Target, kinesin light chain 3 from Colletotrichum (possibly one domain of it): MHRQTLELKEKVLGLENPSTLASMNNLALVLDSQGKYEEAEQMHRQTLELKEKLLGPNHPSTIITRRNLQASLKFVCLFYI

Starting binder, an antibody Fv: VH: QVQLVQSGAEVKKPGSSVKVSCKASGGTIKDLIISWVRQAPGQGLEWMGWIYPRFRLTNYAQKFQGRVIITADESSNTAYMELNSLKSEDTAVYYCAKAFRDPPKKKKKKKKKDEPIWGQGTMVTVSS VL: DIVLTQTPLSLPVSLGDQASISCRSSQSVVDSNGNNLLHWYLQKPGQSPKLLIYKVSNRASGVPDRFSGSGSGTDFTLKISRVEAEDLGVYFCSQGSYNTELTFGAGTKLELK

This is the structural model for those sequences.
């Protein structure tokens, strides 16, 4: 359901539309709650790139997304060295 | 291809600090996740922390929290690891390493040469 | 922290032998997706470590198929079907499981008899 809604918003409104960004944020949080941390991290990262471009790095919404990305990266080791 | 070149060996007194550099070429440090790992002589590996400069994120191993500072300078394409309050047990080779991620499952067929890359190591000797 | 215990610590071999190295974790290394976040590295003399196998059984780029990994939960094995001179060095397992920091085993030295 959330993914289908996001896909429709992306197609109709574009990735930079505030409604699309809100859906991306909501989907990432749902993915986190479902334990789908790799997918959540990817969504948080995409969302963060867009929010930094559109709102700036110090905007409250951008800060929240950065914290969510850090939580995903910290609690799920997605990196191999 | 990304390469990481580290600063030269250092000899330090207990109580002092060391700052090891890790210069990237063939890639932009801002877009890399850089981990720092050390290896005492004849011993295993110990993870210290990582930095993701694009998003200004750092994570430090609990053992080093409060003593380690990991930074990146985009203009010089260089990451740094500073270790404070040095002790003799901090004698080790210090490595920086570029992390990699598995690609998303939906895009497996588009996977290309994203690989971990390690610097050559920097010997830090702490002795009185 | 998750402790990784490698056995043996030293493994003398002749070229052409099969070699087997064990890594046991103090806790499960499974993420929420069922992936075992257990990796293997080779450090050749005088070199930095190099990723060999990730997520138990996936060979890193350029790693020959004589290397294979297996296991799940807390017990993991690296096998080399026919040891070559270039395989000599120290092997480390590592983990980065959910809610933990990256940790490494103490290493297994693969050396000639």
């Amino acid at each position: 359901m959330h993914r289908q809604t996001l896909e429709l918003k992306e197609k109709v409104l574009g990735l930079e539309n505030p409604s699309t960004l809100a859906s991306m944020n909501n989907l990432a949080l749902v993915l986190d709650s479902q334990g789908k941390y790799e997918e959540a991290e990817q969504m948080h990262r995409q969302t963060l790139e867009l929010k930094e471009k559109l709102l700036g790095p110090n905007h409250p919404s951008t800060i929240i997304t950065r914290r969510n990305l850090q939580a995903s990266l910290k609690f799920v080791c997605l990196f191999y060295i | 291809q990304v390469q990481l070149v580290q600063s030269g060996a250092e000899v330090k007194k207990p109580g002092s600090s060391v700052k090891v550099s890790c210069k990237a070429s063939g890639g932009t440090i801002k877009d890399l996740i850089i981990s720092w790992v050390r290896q005492a002589p004849g011993q295993g590996l110990e993870w210290m922390g990582w930095i993701y400069p694009r998003f200004r994120l750092t994570n430090y191993a609990q053992k080093f929290q409060g003593r380690v500072i990991i930074t990146a300078d985009e203009s010089s394409n260089t990451a740094y690891m500073e270790l404070n309050s040095l002790k003799s047990e901090d004698t080790a080779v210090y490595y920086c390493a570029k992390a990699f991620r598995d690609p998303p499952k939906k895009k497996k067929k588009k996977k290309k040469k994203d690989e971990p890359i390690w610097g050559q190591g920097t010997m830090v000797t702490v002795s009185s | 922290d998750i402790v990784l215990t490698q056995t043996p610590l030293s493994l003398p071999v002749s070229l052409g032998d099969q070699a087997s190295i064990s890594c046991r974790s103090s806790q499960s290394v499974v993420d929420s997706n069922g992936n075992n976040l257990l990796h293997w590295y080779l450090q050749k003399p005088g070199q930095s470590p190099k990723l060999l196998i990730y997520k138990v059984s996936n060979r890193a780029s350029g790693v020959p198929d004589r290397f294979s990994g297996s296991g799940s939960g807390t017990d993991f094995t690296l096998k080399i079907s026919r040891v070559e001179a270039e395989d000599l060095g120290v092997y480390f397992c590592s983990q980065g499981s959910y809610n933990t920091e990256l940790t490494f085993g103490a290493g297994t030295k693969l050396e000639l008899k």

The site has two parts. Target helices carrying E41, R45, E49, R66, L69 and L73 face the binder's heavy chain, while the target's hydrophobic tail, ending in Y80 and I81, lies between the two antibody chains. Numbering is sequential along each chain, and "heavy-chain" and "light-chain" always refer to the binder. Every structure and binding effect here is computed, not measured. The baseline is the best design so far.

## Variant 1

Heavy-chain F55 in CDR-H2 rests against target R45, L48, E49 and L69, heavy-chain F100 in CDR-H3 touches target Y80, and light-chain E101 has no stable partner. What follows from heavy-chain F to Y at position 55 and F to M at position 100, plus light-chain E to D at position 101?

Result: Computed binding is about level, so the baseline stays. Heavy-chain Y55 adds a hydrogen bond to target E49, but losses elsewhere may offset it.

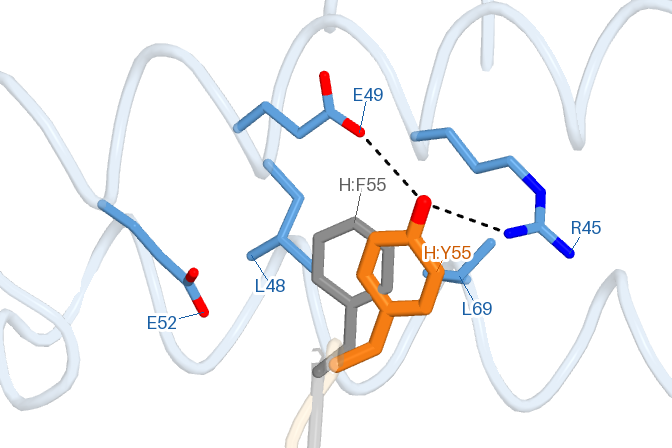
Heavy-chain F to Y at position 55, old side chain gray and new orange, with target R45, L48, E49 and L69 in blue. Each close-up shows one of several predicted models, with close polar atoms joined by dashes; only those that persist from model to model count as bonds in the text.

## Variant 2

Heavy-chain N59 only grazes target K74, and light-chain G96 in CDR-L3 makes no lasting contact. How do N to Y at position 59 and G to I at position 96 fare?

Result: The pair is predicted to be harmless but no better, and is not kept. The tyrosine hydrogen-bonds to target K74 and the isoleucine meets target F79, so added contacts need not bring a gain.

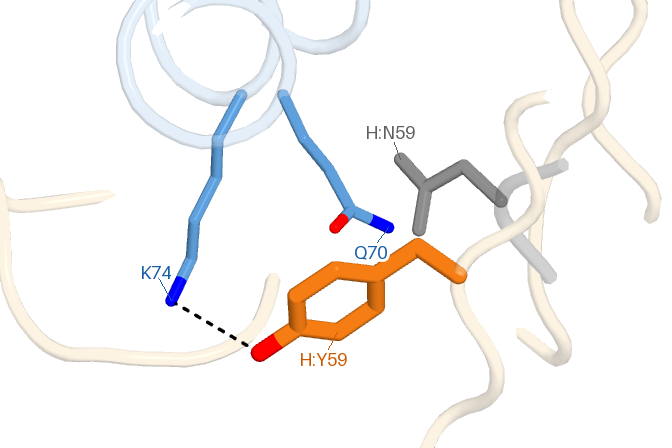
Heavy-chain N to Y at position 59, beside target Q70 and K74.

## Variant 3

This variant combines heavy-chain I to R at position 33 and F to L at position 55 with light-chain S to R at position 32 and L to F at position 37. Only heavy-chain F55, on the target helices, has substantial contacts beforehand. What happens?

Result: It scores below the baseline, and no reliable complex emerges. Losing the aromatic ring may matter, but the cause cannot be traced.

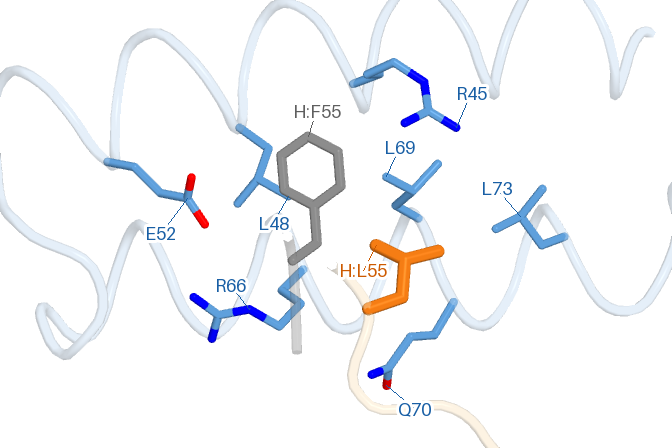
Heavy-chain F to L at position 55, near target R45, L48, R66 and L69.

## Variant 4

Heavy-chain S35 touches target I81, heavy-chain L57 lies against target R66, L69 and Q70, and heavy-chain R101 forms a salt bridge with target E41. What about S to M at position 35, L to Q at position 57 and R to I at position 101?

Result: Computed binding goes down, and the binder's placement is uncertain. Isoleucine cannot form the salt bridge, one plausible cost among several.

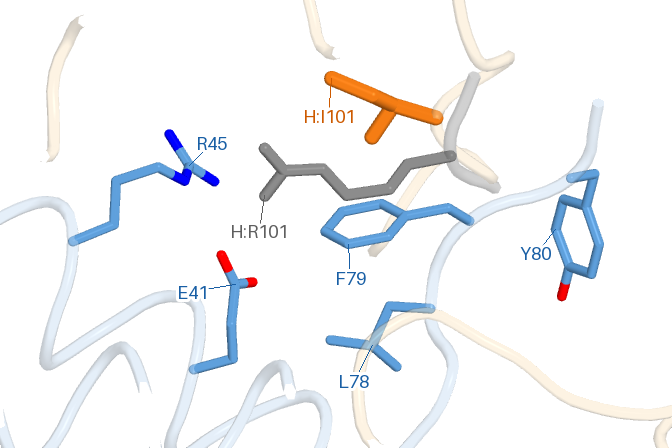
Heavy-chain R to I at position 101, overlaid on the baseline pose near target E41 and R45.

## Variant 5

Heavy-chain R56 and R101 pair with target E52 and E41, while light-chain S32 brushes target G35 and Y37. What comes of heavy-chain R to A at position 56 and R to K at position 101, with light-chain S to M at position 32?

Result: The set is predicted to impair binding and gives no dependable structure. Alanine gives up a charge, and lysine may not reproduce arginine's geometry.

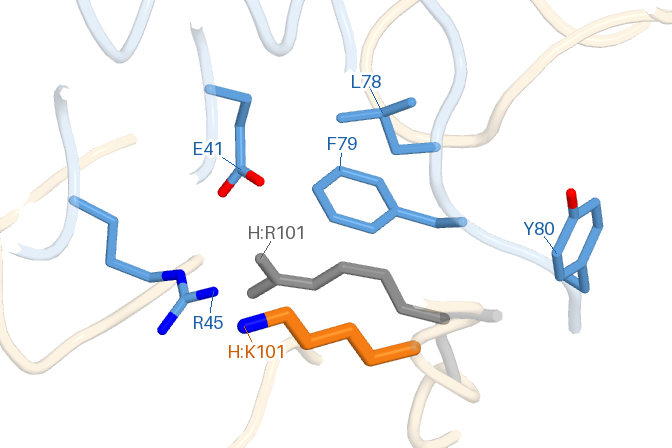
Heavy-chain R to K at position 101, overlaid on the baseline pose near target E41 and R45.

## Variant 6

Heavy-chain A99 skims target Y80 and I81. Light-chain Y98 touches target F75, while light-chain G96 and E101 lack partners. How does heavy-chain A to P at position 99 do alongside light-chain G to V at position 96, Y to H at position 98 and E to D at position 101?

Result: Computed binding goes up, and all four mutations enter the baseline. Proline meets target C77 and I81, valine meets target F75, L78 and F79, and histidine adds a backbone hydrogen bond to target K74. Fuller hydrophobic packing around the tail probably helps, though no mutation is isolated.

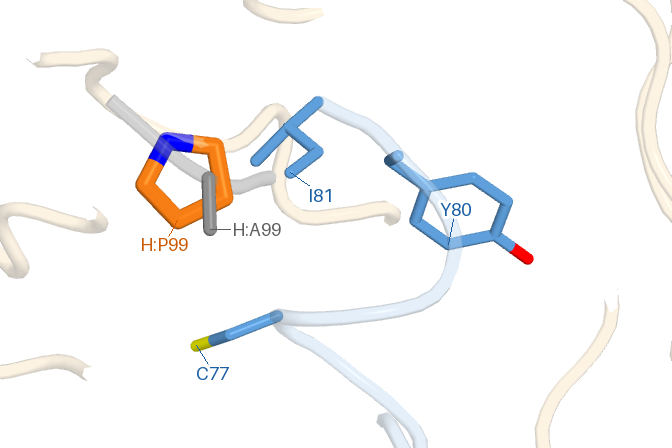
Heavy-chain A to P at position 99, with the old binder overlaid on the new pose beside target C77, Y80 and I81.

## Variant 7

Heavy-chain R54 grazes target E49, heavy-chain P104 touches target E39 and Q42, and heavy-chain F100 and light-chain Y54 contact target Y80. What follows from heavy-chain R to L at position 54, F to L at position 100 and P to K at position 104, plus light-chain Y to D at position 54?

Result: The variant scores below the baseline. The lysine loses proline's contacts. Target Y80 keeps both neighbours, but may suit aromatic rings better than leucine and a charged aspartate.

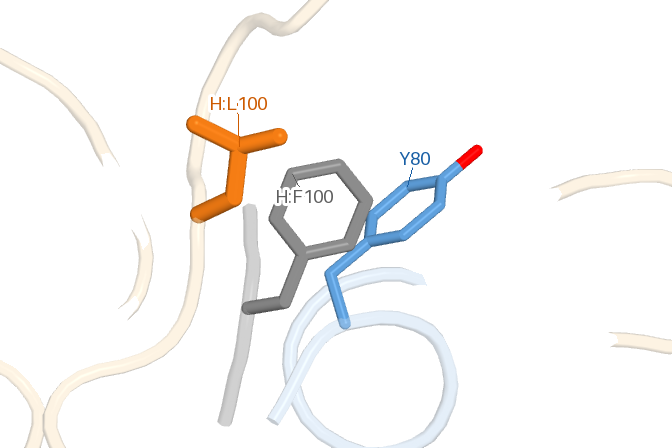
Heavy-chain F to L at position 100, beside target Y80.

## Variant 8

Heavy-chain P99 touches target C77 and I81, light-chain N35 skims target Q34 and G35, and light-chain S97 makes a backbone hydrogen bond to target K74. What about P to A at position 99, N to D at position 35 and S to R at position 97?

Result: Together they are predicted to be harmful. Alanine hardly reaches the tail and the other two residues disengage, so either lost packing or the lost bond could be responsible.

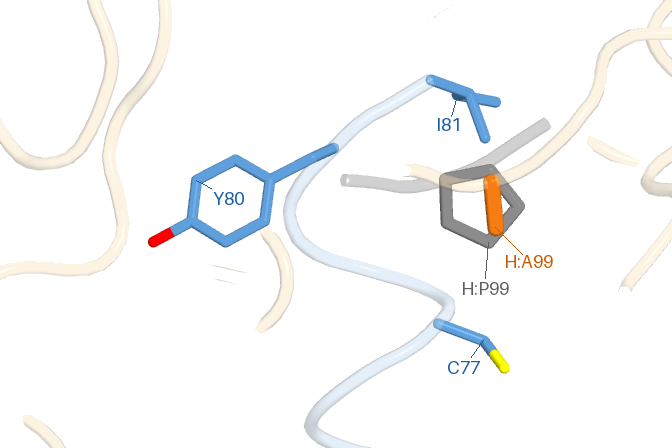
Heavy-chain P to A at position 99, near target C77, Y80 and I81.

## Variant 9

Heavy-chain F100 holds target Y80 through packing and a backbone hydrogen bond, and light-chain D31 in CDR-L1 hydrogen-bonds to target Y37. How do F to M at position 100 and D to L at position 31 fare?

Result: The pair is predicted to improve binding and is carried forward. Methionine now touches target L78, and leucine touches target F75. Trading polar bonds for hydrophobic contact may suit this greasy stretch.

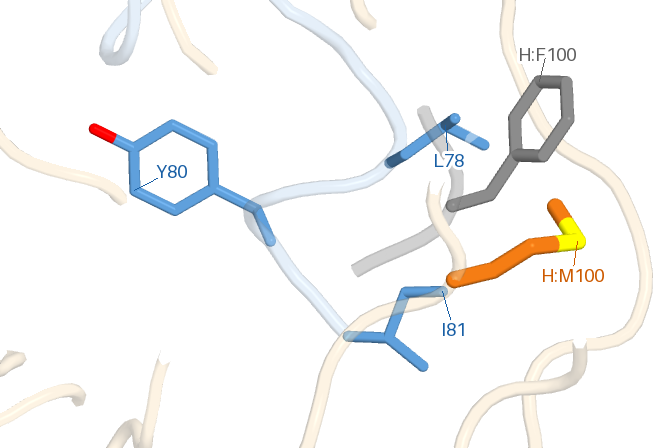
Heavy-chain F to M at position 100, with target L78, Y80 and I81.

## Variant 10

Heavy-chain P99 now sits against target L78, F79 and I81, and light-chain T100 has a backbone hydrogen bond to target K74. What do P to K at position 99 and T to N at position 100 do?

Result: Computed binding goes down sharply. Lysine bonds to the backbone of target C77 and Y80, while asparagine touches target K74 without the bond. A charge amid the hydrophobic tail may cost more than the new bonds repay.

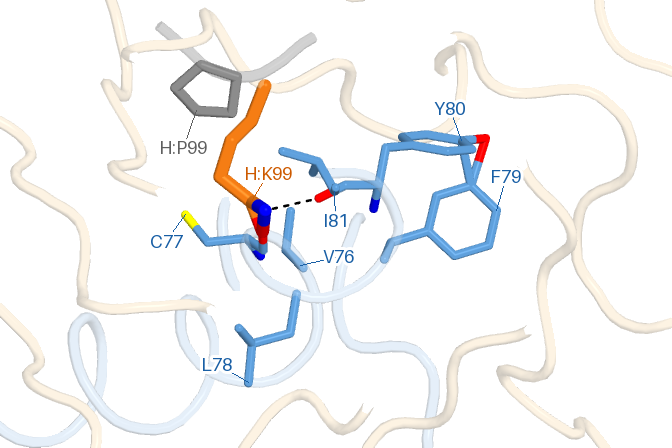
Heavy-chain P to K at position 99, with target V76 through I81.

## Variant 11

Heavy-chain F55 contacts the target helices and heavy-chain P99 the tail. Heavy-chain K106 is unengaged, and light-chain L37 touches target F75. What comes of F to I at position 55, P to N at position 99, K to Y at position 106 and L to V at position 37?

Result: This scores far below the baseline. The binder shifts, isoleucine loses target R45, L48 and E49, and valine loses target F75. The smaller side chains may no longer fill the interface.

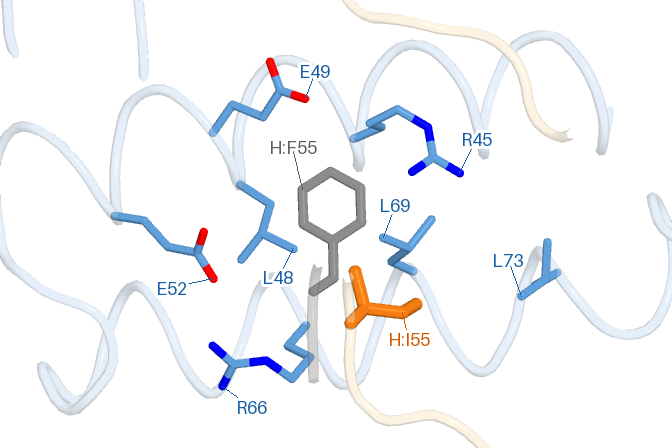
Heavy-chain F to I at position 55, near target R45, L48, E49, R66 and L69.

## Variant 12

Light-chain N33 hydrogen-bonds to the backbone of target G35, while light-chain L37 and L102 touch target F75 and Y80, respectively. What about N to R at position 33, L to E at position 37 and L to V at position 102?

Result: The mutations are predicted to impair binding. The pose moves, with arginine reaching the backbone of target D32 and valine meeting target L78. Glutamate lies against target F75 and F79, probably a poor setting for a charge.

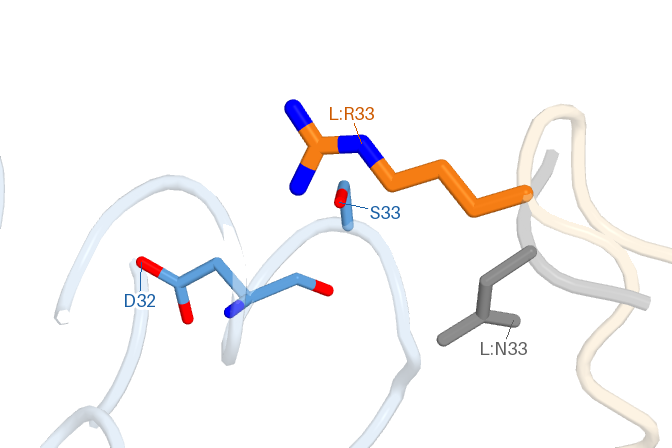
Light-chain N to R at position 33, with the old binder overlaid on the new pose beside target D32 and S33.

## Variant 13

Heavy-chain L57 contacts target R66, L69 and Q70, heavy-chain M100 and P116 touch target L78 and I81, and heavy-chain P104 is now free. What follows from L to E at position 57, M to L at position 100, P to Y at position 104 and P to V at position 116?

Result: Computed binding drops steeply, leaving no trustworthy pose. A charge beside target L69 may be unfavorable, but that is conjecture.

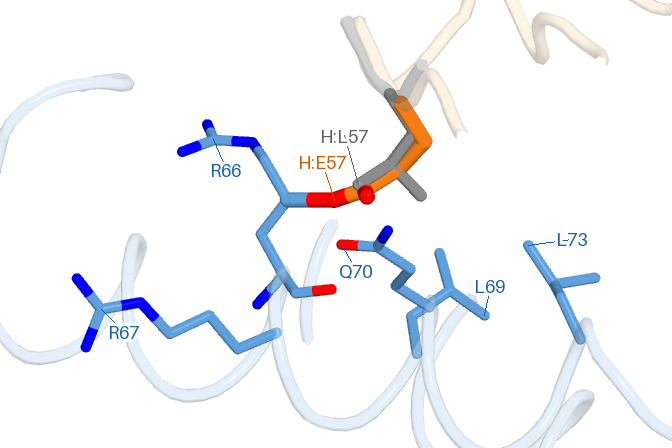
Heavy-chain L to E at position 57, near target R66, L69 and Q70.

## Variant 14

Heavy-chain F55 rests on the target helices, light-chain S32 grazes target Y37, and light-chain T100 bonds to target K74. How do F to Y at position 55, S to T at position 32 and T to Q at position 100 fare?

Result: The trio is predicted to be helpful and joins the baseline. Tyrosine hydrogen-bonds to target E49, and threonine meets target G35. Glutamine only brushes target K74, which gains a salt bridge with light-chain D101. The same tyrosine appears in the neutral variant 1, so its companions probably matter.

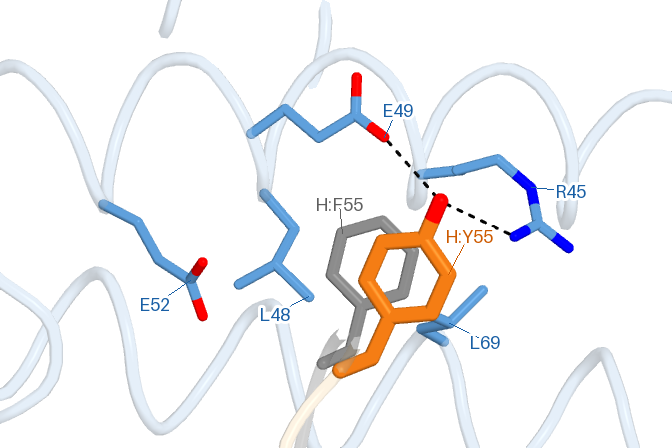
Heavy-chain F to Y at position 55, with target R45, L48, E49 and L69.

## Variant 15

Heavy-chain D102 hydrogen-bonds to target V76 and Y80, light-chain H98 bonds to target Y37, and light-chain L102 touches target F79 and I81. What comes of heavy-chain D to M at position 102, with light-chain H to Y at position 98 and L to I at position 102?

Result: They are predicted to be very harmful. The mutated positions lose their bonds to target Y80 and Y37, and the salt bridge to target K74 disappears, suggesting that this polar network matters.

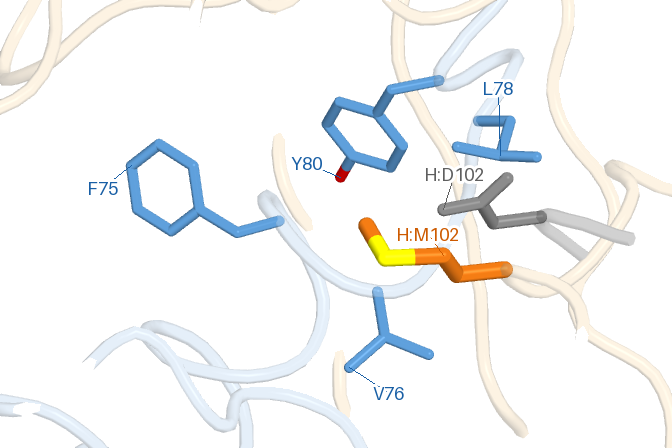
Heavy-chain D to M at position 102, near target V76, L78 and Y80.

## Variant 16

Heavy-chain W50 touches target Q70, L78 and F79, whereas heavy-chain T58 and P104 have no stable contacts. What about W to M at position 50, T to N at position 58 and P to K at position 104?

Result: The variant scores above the baseline and replaces it. Methionine keeps only target L78, asparagine skims target Q70, and lysine just reaches target E38. Charge attraction may contribute, but these contacts do not clearly explain the gain.

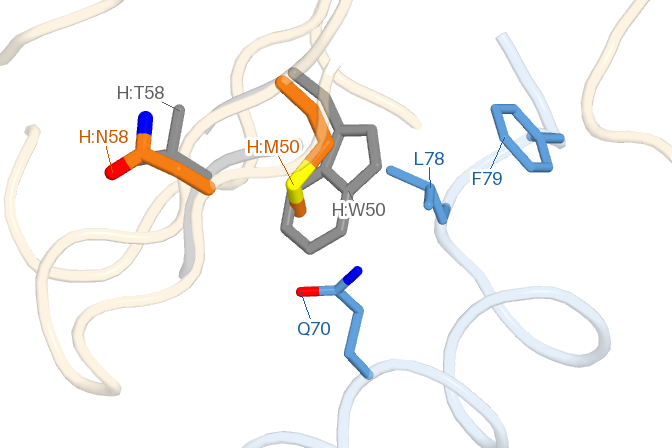
Heavy-chain W to M at position 50 and T to N at position 58, with target Q70, L78 and F79.

## Variant 17

Light-chain L31 and Y54 touch target F75 and Y80, respectively, and light-chain S97 bonds to target K74. What do L to K at position 31, Y to W at position 54 and S to T at position 97 do?

Result: Computed binding goes far down. Tryptophan retains target Y80, but lysine leaves target F75 and threonine loses the bond, which may loosen the light chain's hold.

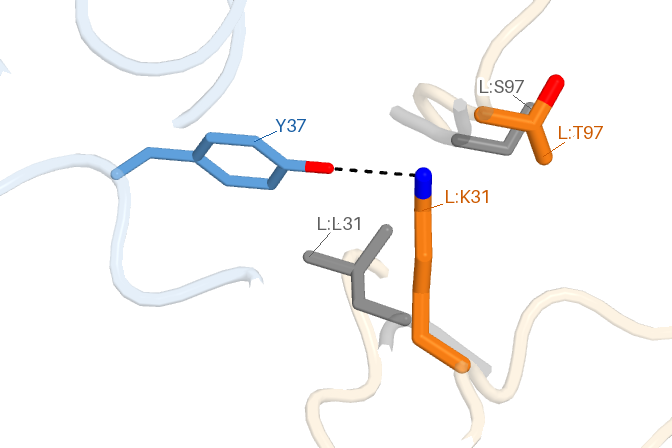
Light-chain L to K at position 31 and S to T at position 97, with the old binder overlaid on the new pose near target Y37.

## Variant 18

Heavy-chain R101 and light-chain D101 form salt bridges with target E41 and K74, and light-chain S97 also bonds to target K74. What follows from heavy-chain R to G at position 101, with light-chain S to A at position 97 and D to S at position 101?

Result: It scores below the baseline. Alanine preserves the backbone hydrogen bond, so the two missing salt bridges are the likelier cause.

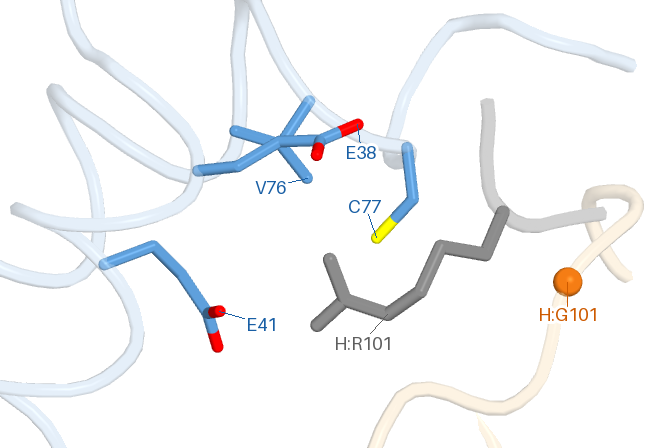
Heavy-chain R to G at position 101, near target E38, E41, V76 and C77.

## The design and its interface

Variant 16 is the best overall and includes the mutations of variants 6, 9 and 14. Its predicted binding is far above that of the start, and its interface is modelled with confidence.

Final sequence: VH: QVQLVQSGAEVKKPGSSVKVSCKASGGTIKDLIISWVRQAPGQGLEWMGMIYPRYRLNNYAQKFQGRVIITADESSNTAYMELNSLKSEDTAVYYCAKPMRDPKKKKKKKKKKDEPIWGQGTMVTVSS VL: DIVLTQTPLSLPVSLGDQASISCRSSQSVVLTNGNNLLHWYLQKPGQSPKLLIYKVSNRASGVPDRFSGSGSGTDFTLKISRVEAEDLGVYFCSQVSHNQDLTFGAGTKLELK

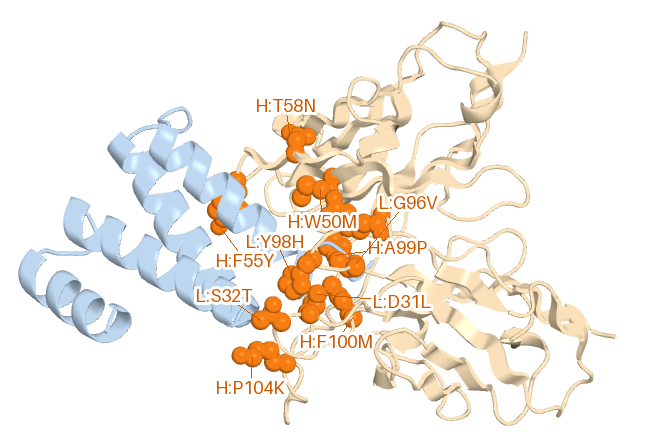
The whole final complex, target pale blue and binder pale orange, with side chains that differ from the start as orange spheres.

Because the mutations come in groups, preferences at single positions are inferences. Along target F75 to I81, the predictions favor hydrophobic side chains: heavy-chain P99 and M100, and light-chain L31, L37, V96 and L102. On the target helices, they favor an aromatic ring at heavy-chain position 55, with leucine at 57.

They also favor specific polar partners: heavy-chain R101 for target E41, heavy-chain D102 for target V76 and Y80, and light-chain D101 and the CDR-L3 backbone for target K74. They argue against removing those partners, shrinking heavy-chain residue 55, replacing heavy-chain P99, or putting charges at the packing positions, heavy-chain 57 and 99 and light-chain 31 and 37.